Q: The target is the ribonuclease P protein component from Rikenellaceae: MAENGLSRAERLRGDKSIGELFREGRSGFVFPFRYYYLCVPAEAGVPAGSMLVSVPKKLFRRAVKRNLLKRRTREAFRLEKHGAVRCTAREECLRIALVYAAKEEVGTVRLRGSVRRIFAEIAAARERSAGQTGGGEQR

The starting design is an 88-residue minibinder: QDEDEDEDEDEEEIEYLFARKFAENAVLGKGLLGPSSREYRRAANSPTAIELRRIARRMVETTDRAEFSRLMDEFYDVYDRFIKEVEQ

Co-folded model of the target and the binder:
Amino acid sequence: MAENGLSRAERLRGDKSIGELFREGRSGFVFPFRYYYLCVPAEAGVPAGSMLVSVPKKLFRRAVKRNLLKRRTREAFRLEKHGAVRCTAREECLRIALVYAAKEEVGTVRLRGSVRRIFAEIAAARERSAGQTGGGEQR
Amino acid sequence: QDEDEDEDEDEEEIEYLFARKFAENAVLGKGLLGPSSREYRRAANSPTAIELRRIARRMVETTDRAEFSRLMDEFYDVYDRFIKEVEQ
């Protein structure tokens, strides 16, 4: 079930890309995720959005549980990824990390809601930055 | 079927980087909650938030990876409580 949810090209990889996300990305929280995101110029042949999911070993000691939560998260992202269009300008793509930050095992239905809300928060933050000074930019 | 968890062998390094960034942000008084400024301001001075920043300070200061790992356990335990306090 390697492709349960996302293509390999839609998975964020590479030390440089991940490092850039941490150094320059914005962040927020929607239970159970802490998320980090960056909008970058679109490249030909590269998906409009790519994601990384991390389920810390410190939160879930058993690999079976971590893998289950990763699969649920990737599936939730796949089912909601059309919402990423609102997060980016036409010539941009979204890079996002979803980092599980709670000890509660959350089912796919709720994870879909969380991902949808994350996209909504990113879209709102982008609108505020475009039109406001002193607005609620958060990290 | 079952090897999509056979993702990169650097999962532990990714987890470490996330924890380090989280701790650095916590020390700076940011990054504990989502973008809502009211929720952030209300929760930022809670006893749990203060404890999180104390632990995060130790995480940032240590150069010992094993000590950092033990602090990560403590940080995640307290953060889970912090989330429950805020999300209730």

How does it sit on the target?

A: Every structure here, and every verdict on binding, is computed rather than measured. In the binder's helix 1, F18 nestles among target F22, Y36, L52, S54, A97 and V99, while glutamates pair with target K57 and K70. Helix 4 lies against the target loops around K58 and K103, and a binder loop reaches target R34 through G31.

Q: Explain what I14L+D80N does to binding.

A: It is predicted to enhance binding, and becomes the baseline. In helix 1, L14 rests on target I18, which isoleucine only grazes. In helix 4, N80 keeps aspartate's contacts with target K103, adding a hydrogen bond to the target's A101 backbone and packing against its A102. An amide can donate hydrogen bonds where a carboxylate cannot, though either substitution could account for the gain.

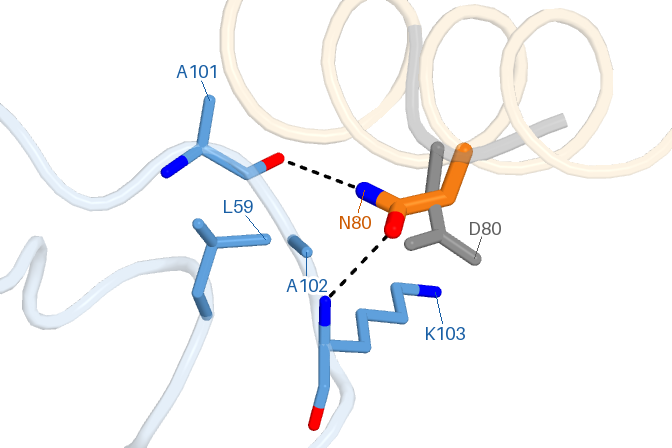
D80N beside target A101, A102 and K103, with the old side chain gray, the new one orange and target residues blue. In every panel, a dashed line is a polar contact in that particular model; the description keeps to bonds found in a majority of the models.

Q: If we introduced L14I+P35G+Y76F, should we expect the binder to improve?

A: No, expect a decline. I14 still meets target I18, and F76 in helix 4 keeps tyrosine's packing on target P56, K58 and L59. The loop loses proline's faint contacts, and F18 loses target L52, S54 and A97 while gaining R34. A more flexible loop or a poorer seat for F18 may be responsible.

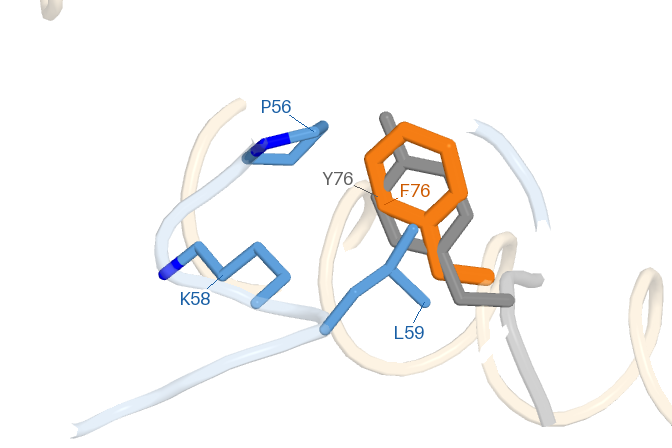
Y76F beside target P56, K58 and L59.

Q: Choose one label for Y79L+N80H: beneficial, detrimental, or neutral.

A: Neutral, by prediction, so the baseline stays. In helix 4, the smaller L79 gives up target F29 and only skims A101, while H80 packs against target K103 without asparagine's hydrogen bonds. G31 also loses its bond to target R34. New hydrogen bonds, from N25 to target S27 and L33 to target F29, may compensate.

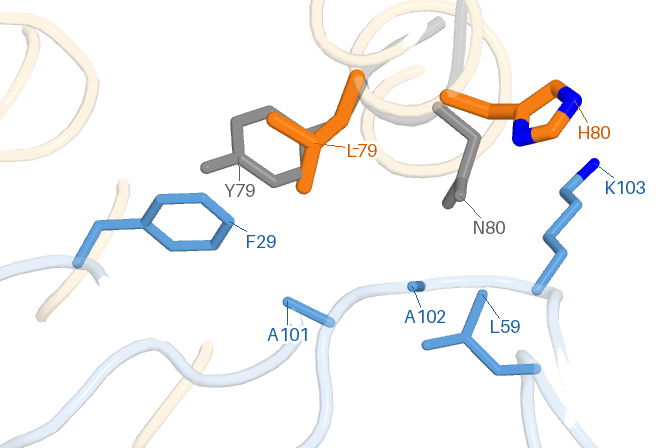
Y79L+N80H beside target F29, A101, A102 and K103.

Q: Would you expect E11R+S36E+D73E to help this binder engage the target?

A: No, it is expected to hinder engagement greatly. In helix 1, R11 trades a salt bridge with target K70 for contacts with target V53 and S54. In helix 4, E73 loses aspartate's bridges to target K58 and R61. Loop position 36 makes no stable contact either way. The binder shifts position, plausibly because those charge pairs help locate it.

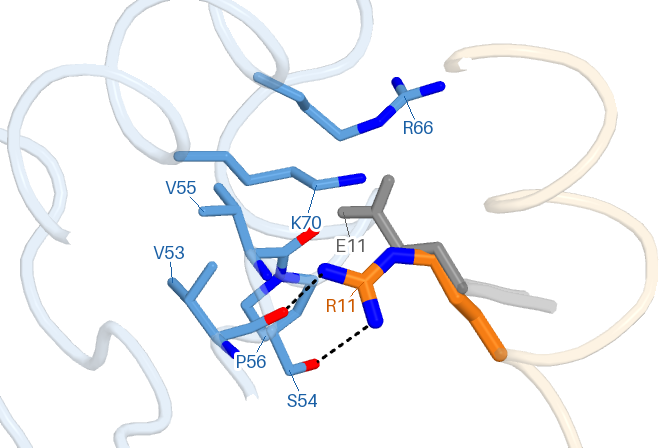
E11R beside target V53, S54, R66 and K70.

Q: How does E3F+L14P+Y76W alter the way the binder recognises the target?

A: Predicted recognition worsens sharply, and the binder cannot be placed reliably, so its new contacts are unknown. In the baseline, E3 brushes target R11, L14 meets target I18, and Y76 lies on the target's K58 loop. Proline may disrupt helix 1, and tryptophan may crowd that loop.

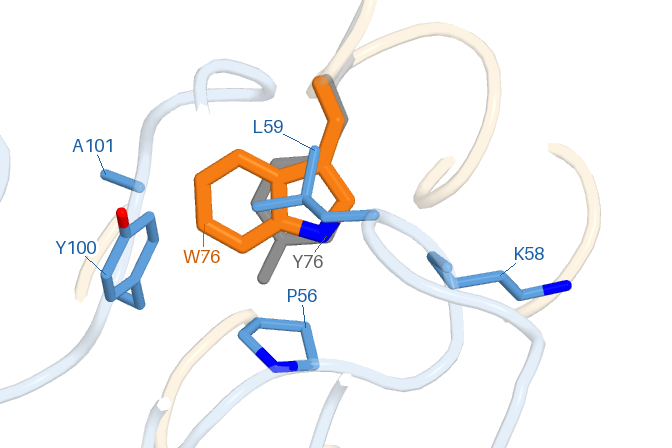
Y76W, with the variant laid onto the earlier design's pose, beside target P56, K58 and L59.

Q: Is E11K+L14M something I'd regret ordering, binding-wise?

A: Probably; predicted binding gets worse. M14 reaches target L52 as well as I18, but K11 exchanges the bridge to target K70 for a hydrogen bond to the target's V53 backbone. Binder E12, E15 and F18 also lose contacts. A positive charge seems poorly suited to this basic patch.

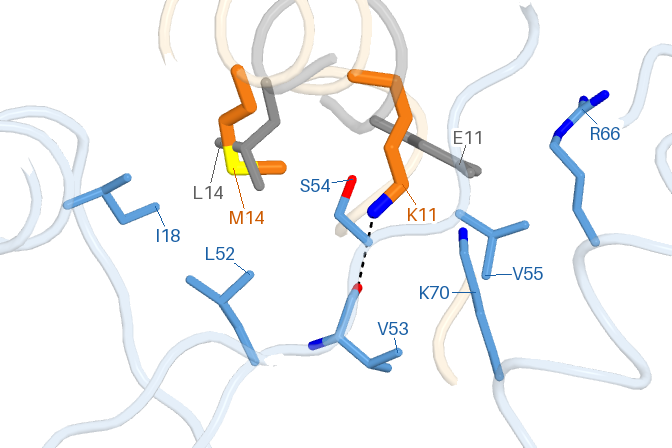
E11K+L14M beside target I18, L52, V53 and K70.

Q: Explain the effect of E11T+E15S on binding.

A: It is predicted to impair binding severely. E11 pairs with target K70, while E15, a turn along helix 1, lies against target P56 and hydrogen-bonds to the target backbone at K57 and K58. Neither replacement holds a contact, probably because both are short and uncharged.

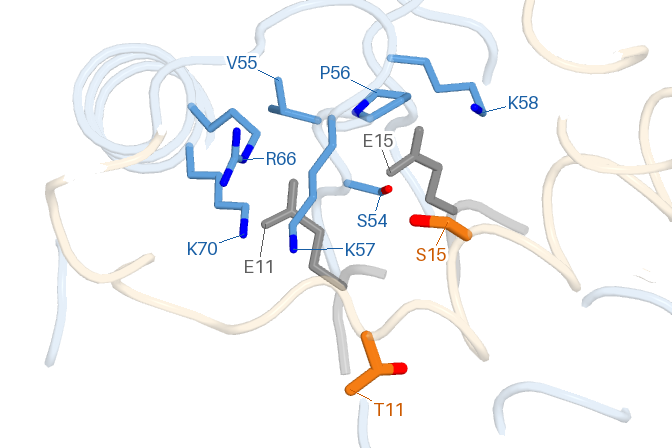
E11T+E15S beside target P56, K57, K58 and K70.

Q: Should we expect improvement from D2E+F22Y+L32E?

A: No, expect a steep decline, with no trustworthy bound arrangement. In the baseline's helix 1, D2 makes no lasting contact and F22 leans on target R34, which loop residue L32 just touches. Both hydrophobic side chains become more polar, but without new contacts to inspect, the cause stays open.

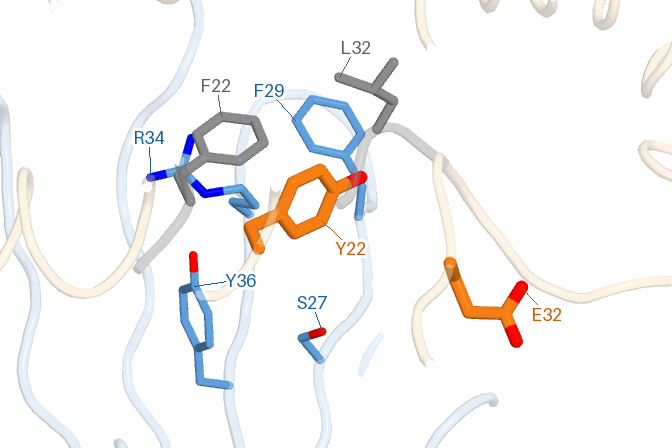
F22Y+L32E beside target S27, F29, R34 and Y36.

Q: Is K30D+G31F+Y40L beneficial, detrimental, or neutral?

A: Strongly detrimental, as modelled. In the loop, F31 loses glycine's backbone hydrogen bond to target R34, and D30 gains only a glancing touch on target S27. Position 40, in helix 2, has no stable contact before or after. Glycine may allow a backbone shape that larger residues resist.

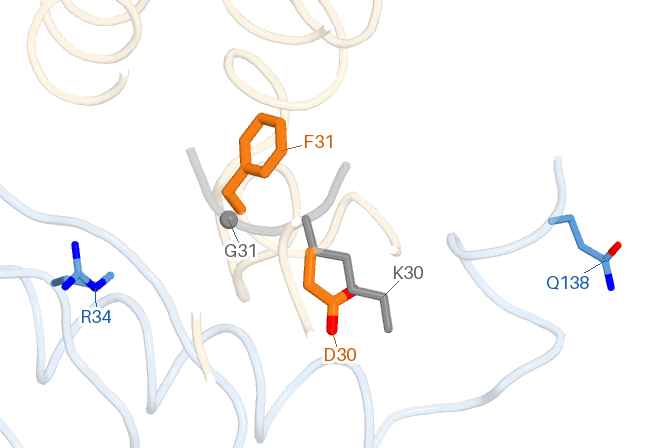
K30D+G31F with target R34 and Q138.

Q: Would you expect E15D+F22W+N25D to help engagement?

A: Yes, it is predicted to help, and these helix 1 substitutions join the baseline. D25 turns asparagine's slight contacts into a salt bridge with target R34. The larger W22 keeps target R34 and also reaches A101. D15 retains target P56 and the K57 backbone bond, but not the bond to K58. The gains around target R34 may outweigh that loss, along with those of E12's salt bridge and L14's packing.

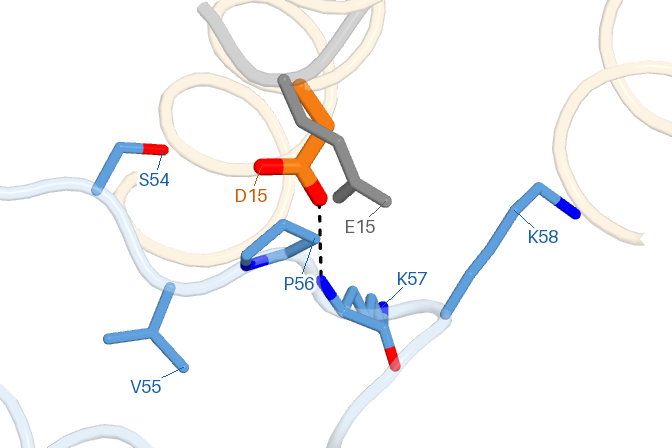
E15D beside target P56, K57 and K58.

Q: How does D10N+E12L+M72H change recognition?

A: Modelled recognition becomes much worse. In helix 1, position 10 stays unengaged and L12 packs more fully against target K57. In helix 4, H72 meets target K58 as methionine does. The losses lie further along, where Y79 releases target A101 and N80 releases target A101 and A102, suggesting that helix 4 sits less well.

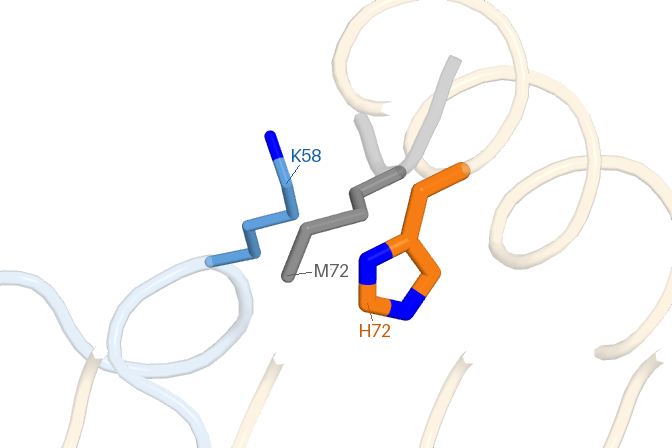
M72H beside target K58.

Q: Would I regret ordering E12Q+M72W+I83W?

A: Probably; predicted binding falls a long way. Position 12 still skims target K57, and W72 still meets target K58. In helix 4, W83 keeps target F29 and F31 but drops A102. Although D15 gains a bond to target S54, D8 loses its bridge to target R66, and Y79 and N80 lose target A101. The tryptophans may be too bulky for helix 4 to settle.

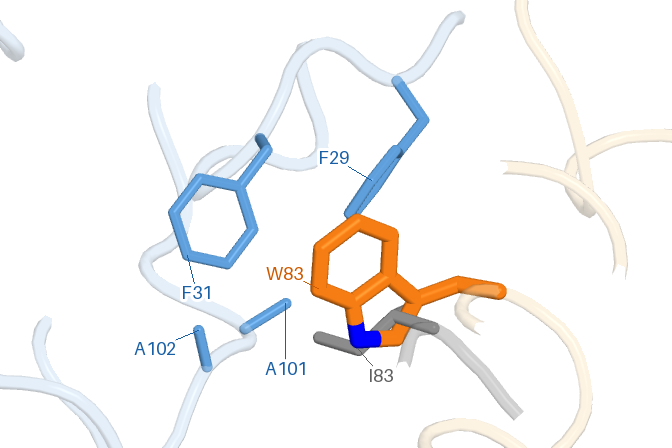
I83W beside target F29, F31, A101 and A102.

Q: What does E12N+D15Q+E87N do to binding?

A: It impairs predicted binding. N12 gains a hydrogen bond to target K57, and Q15 adds bonds to target S54 and V55, while N87 loses glutamate's packing on target F31 at the end of helix 4. Each substitution removes a negative charge, which against this basic target may cost more than the new bonds return.

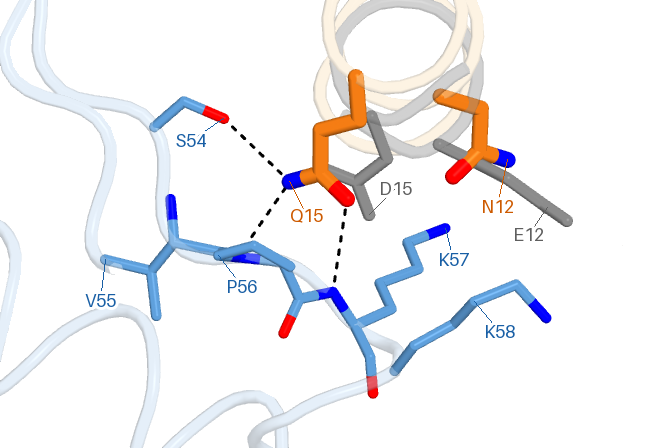
E12N+D15Q beside target S54, V55, P56 and K57.

Q: If we introduced D73E+Y76K, should the binder improve?

A: No, expect a large decline, and no dependable placement. In the baseline, D73 pairs with target K58 and Y76 covers target P56, K58 and L59. Lysine would replace that broad ring with a positive charge beside another, a likely penalty, though D73E may contribute too.

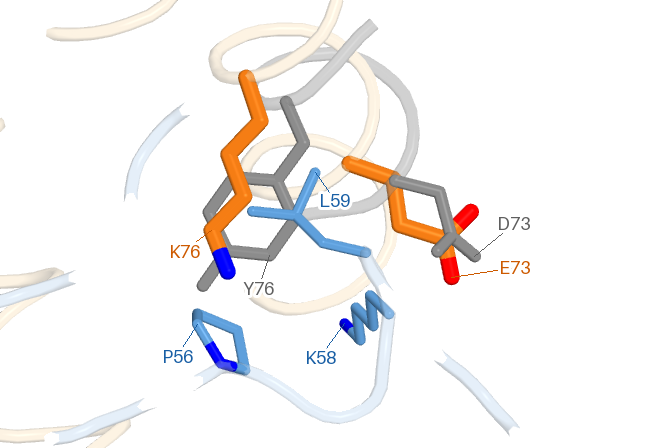
D73E+Y76K beside target P56, K58 and L59.

Q: Which label fits S69D+Y76F+D77E: beneficial, detrimental, or neutral?

A: Detrimental, by prediction. In helix 4, D69 turns a hydrogen bond with target K58 into a salt bridge, and F76 keeps the ring's packing, but E77 loses aspartate's bridge to target K103. The longer acid may fit poorly. Both rounds with Y76F decline, so the hydroxyl may also matter, though neither isolates it.

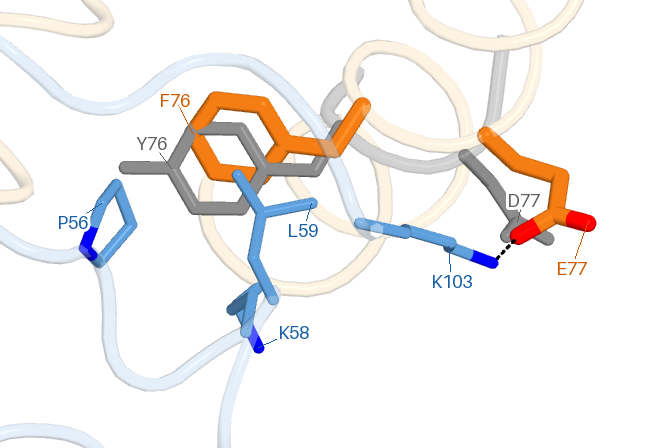
Y76F+D77E beside target P56, K58, L59 and K103.

Q: Would you expect L32F+L33E+Y79L to help the binder engage?

A: Yes, better engagement is predicted, and this becomes the baseline. In the loop, F32 settles on target F29, which leucine only brushes. E33 trades packing on that residue for a backbone-to-backbone hydrogen bond, and also bonds to target S27 and pairs with target R34. W22, P35 and S36 gain packing too. L79 loses most of tyrosine's contact, as in the earlier neutral round, so the loop is a plausible but unproven source of the gain.

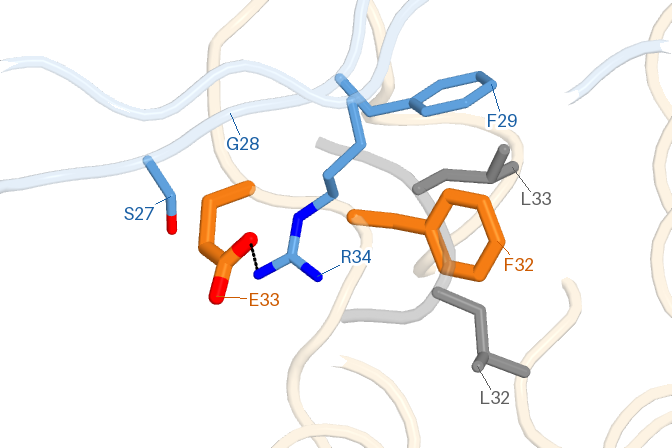
L32F+L33E, with the old binder laid onto the new pose, beside target S27, F29 and R34.

Q: How does G31Y+S37Y+M72Y alter recognition?

A: Computed recognition worsens greatly. Y72 keeps target K58, but in the loop Y31 loses the backbone bond to target R34 and Y37 loses serine's packing on target F29. E33 also loses its bonds to both, despite a new one from D25 to target Y36. Bulky rings probably distort the loop.

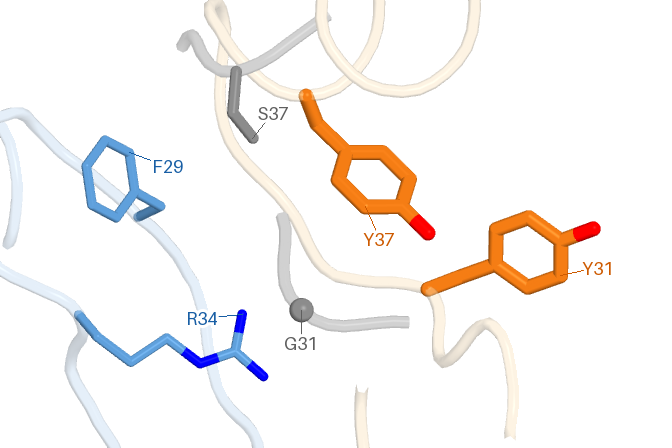
G31Y+S37Y beside target F29 and R34.

Q: Which design comes out best overall?

A: The one carrying I14L+E15D+F22W+N25D+L32F+L33E+Y79L+D80N, predicted to bind far better than the start, with a confidently modelled interface: QDEDEDEDEDEEELDYLFARKWAEDAVLGKGFEGPSSREYRRAANSPTAIELRRIARRMVETTDRAEFSRLMDEFYDVLNRFIKEVEQ

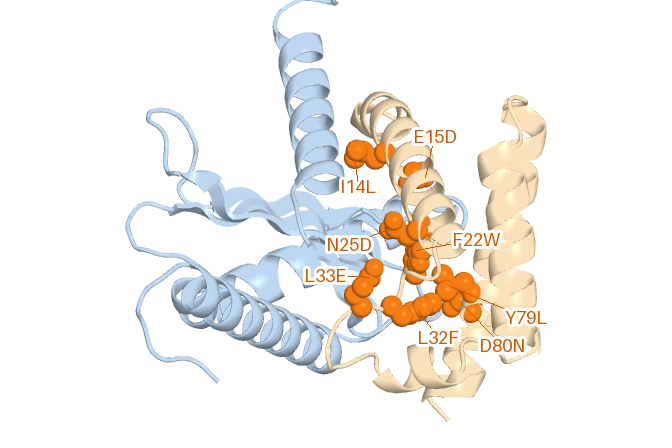
The final complex, with the target pale blue, the binder pale orange and side chains that differ from the start as orange spheres.

Q: So what does this target want from a binder?

A: The predictions favor aromatic packing surrounded by acids. F18 sits in the patch around target Y36, L52 and V99, with L14 alongside. W22 and F32 meet target F29, and Y76 covers target P56, K58 and L59. Among the acids, E11 pairs with target R66 and K70, D25 and E33 with target R34, D73 with target K58, and D77 with target K103. Backbone hydrogen bonds complete the fit, linking D15 to target K57, G31 to target R34, E33 to target F29, and the amide of N80 to target A101 and K103.

They disfavor removing the acids at binder positions 11 and 15, lengthening those at 73 and 77, replacing Y76, putting proline in helix 1, or placing large rings at 31, 37, 72 and 83. Because the substitutions come in groups, each of these preferences remains an inference.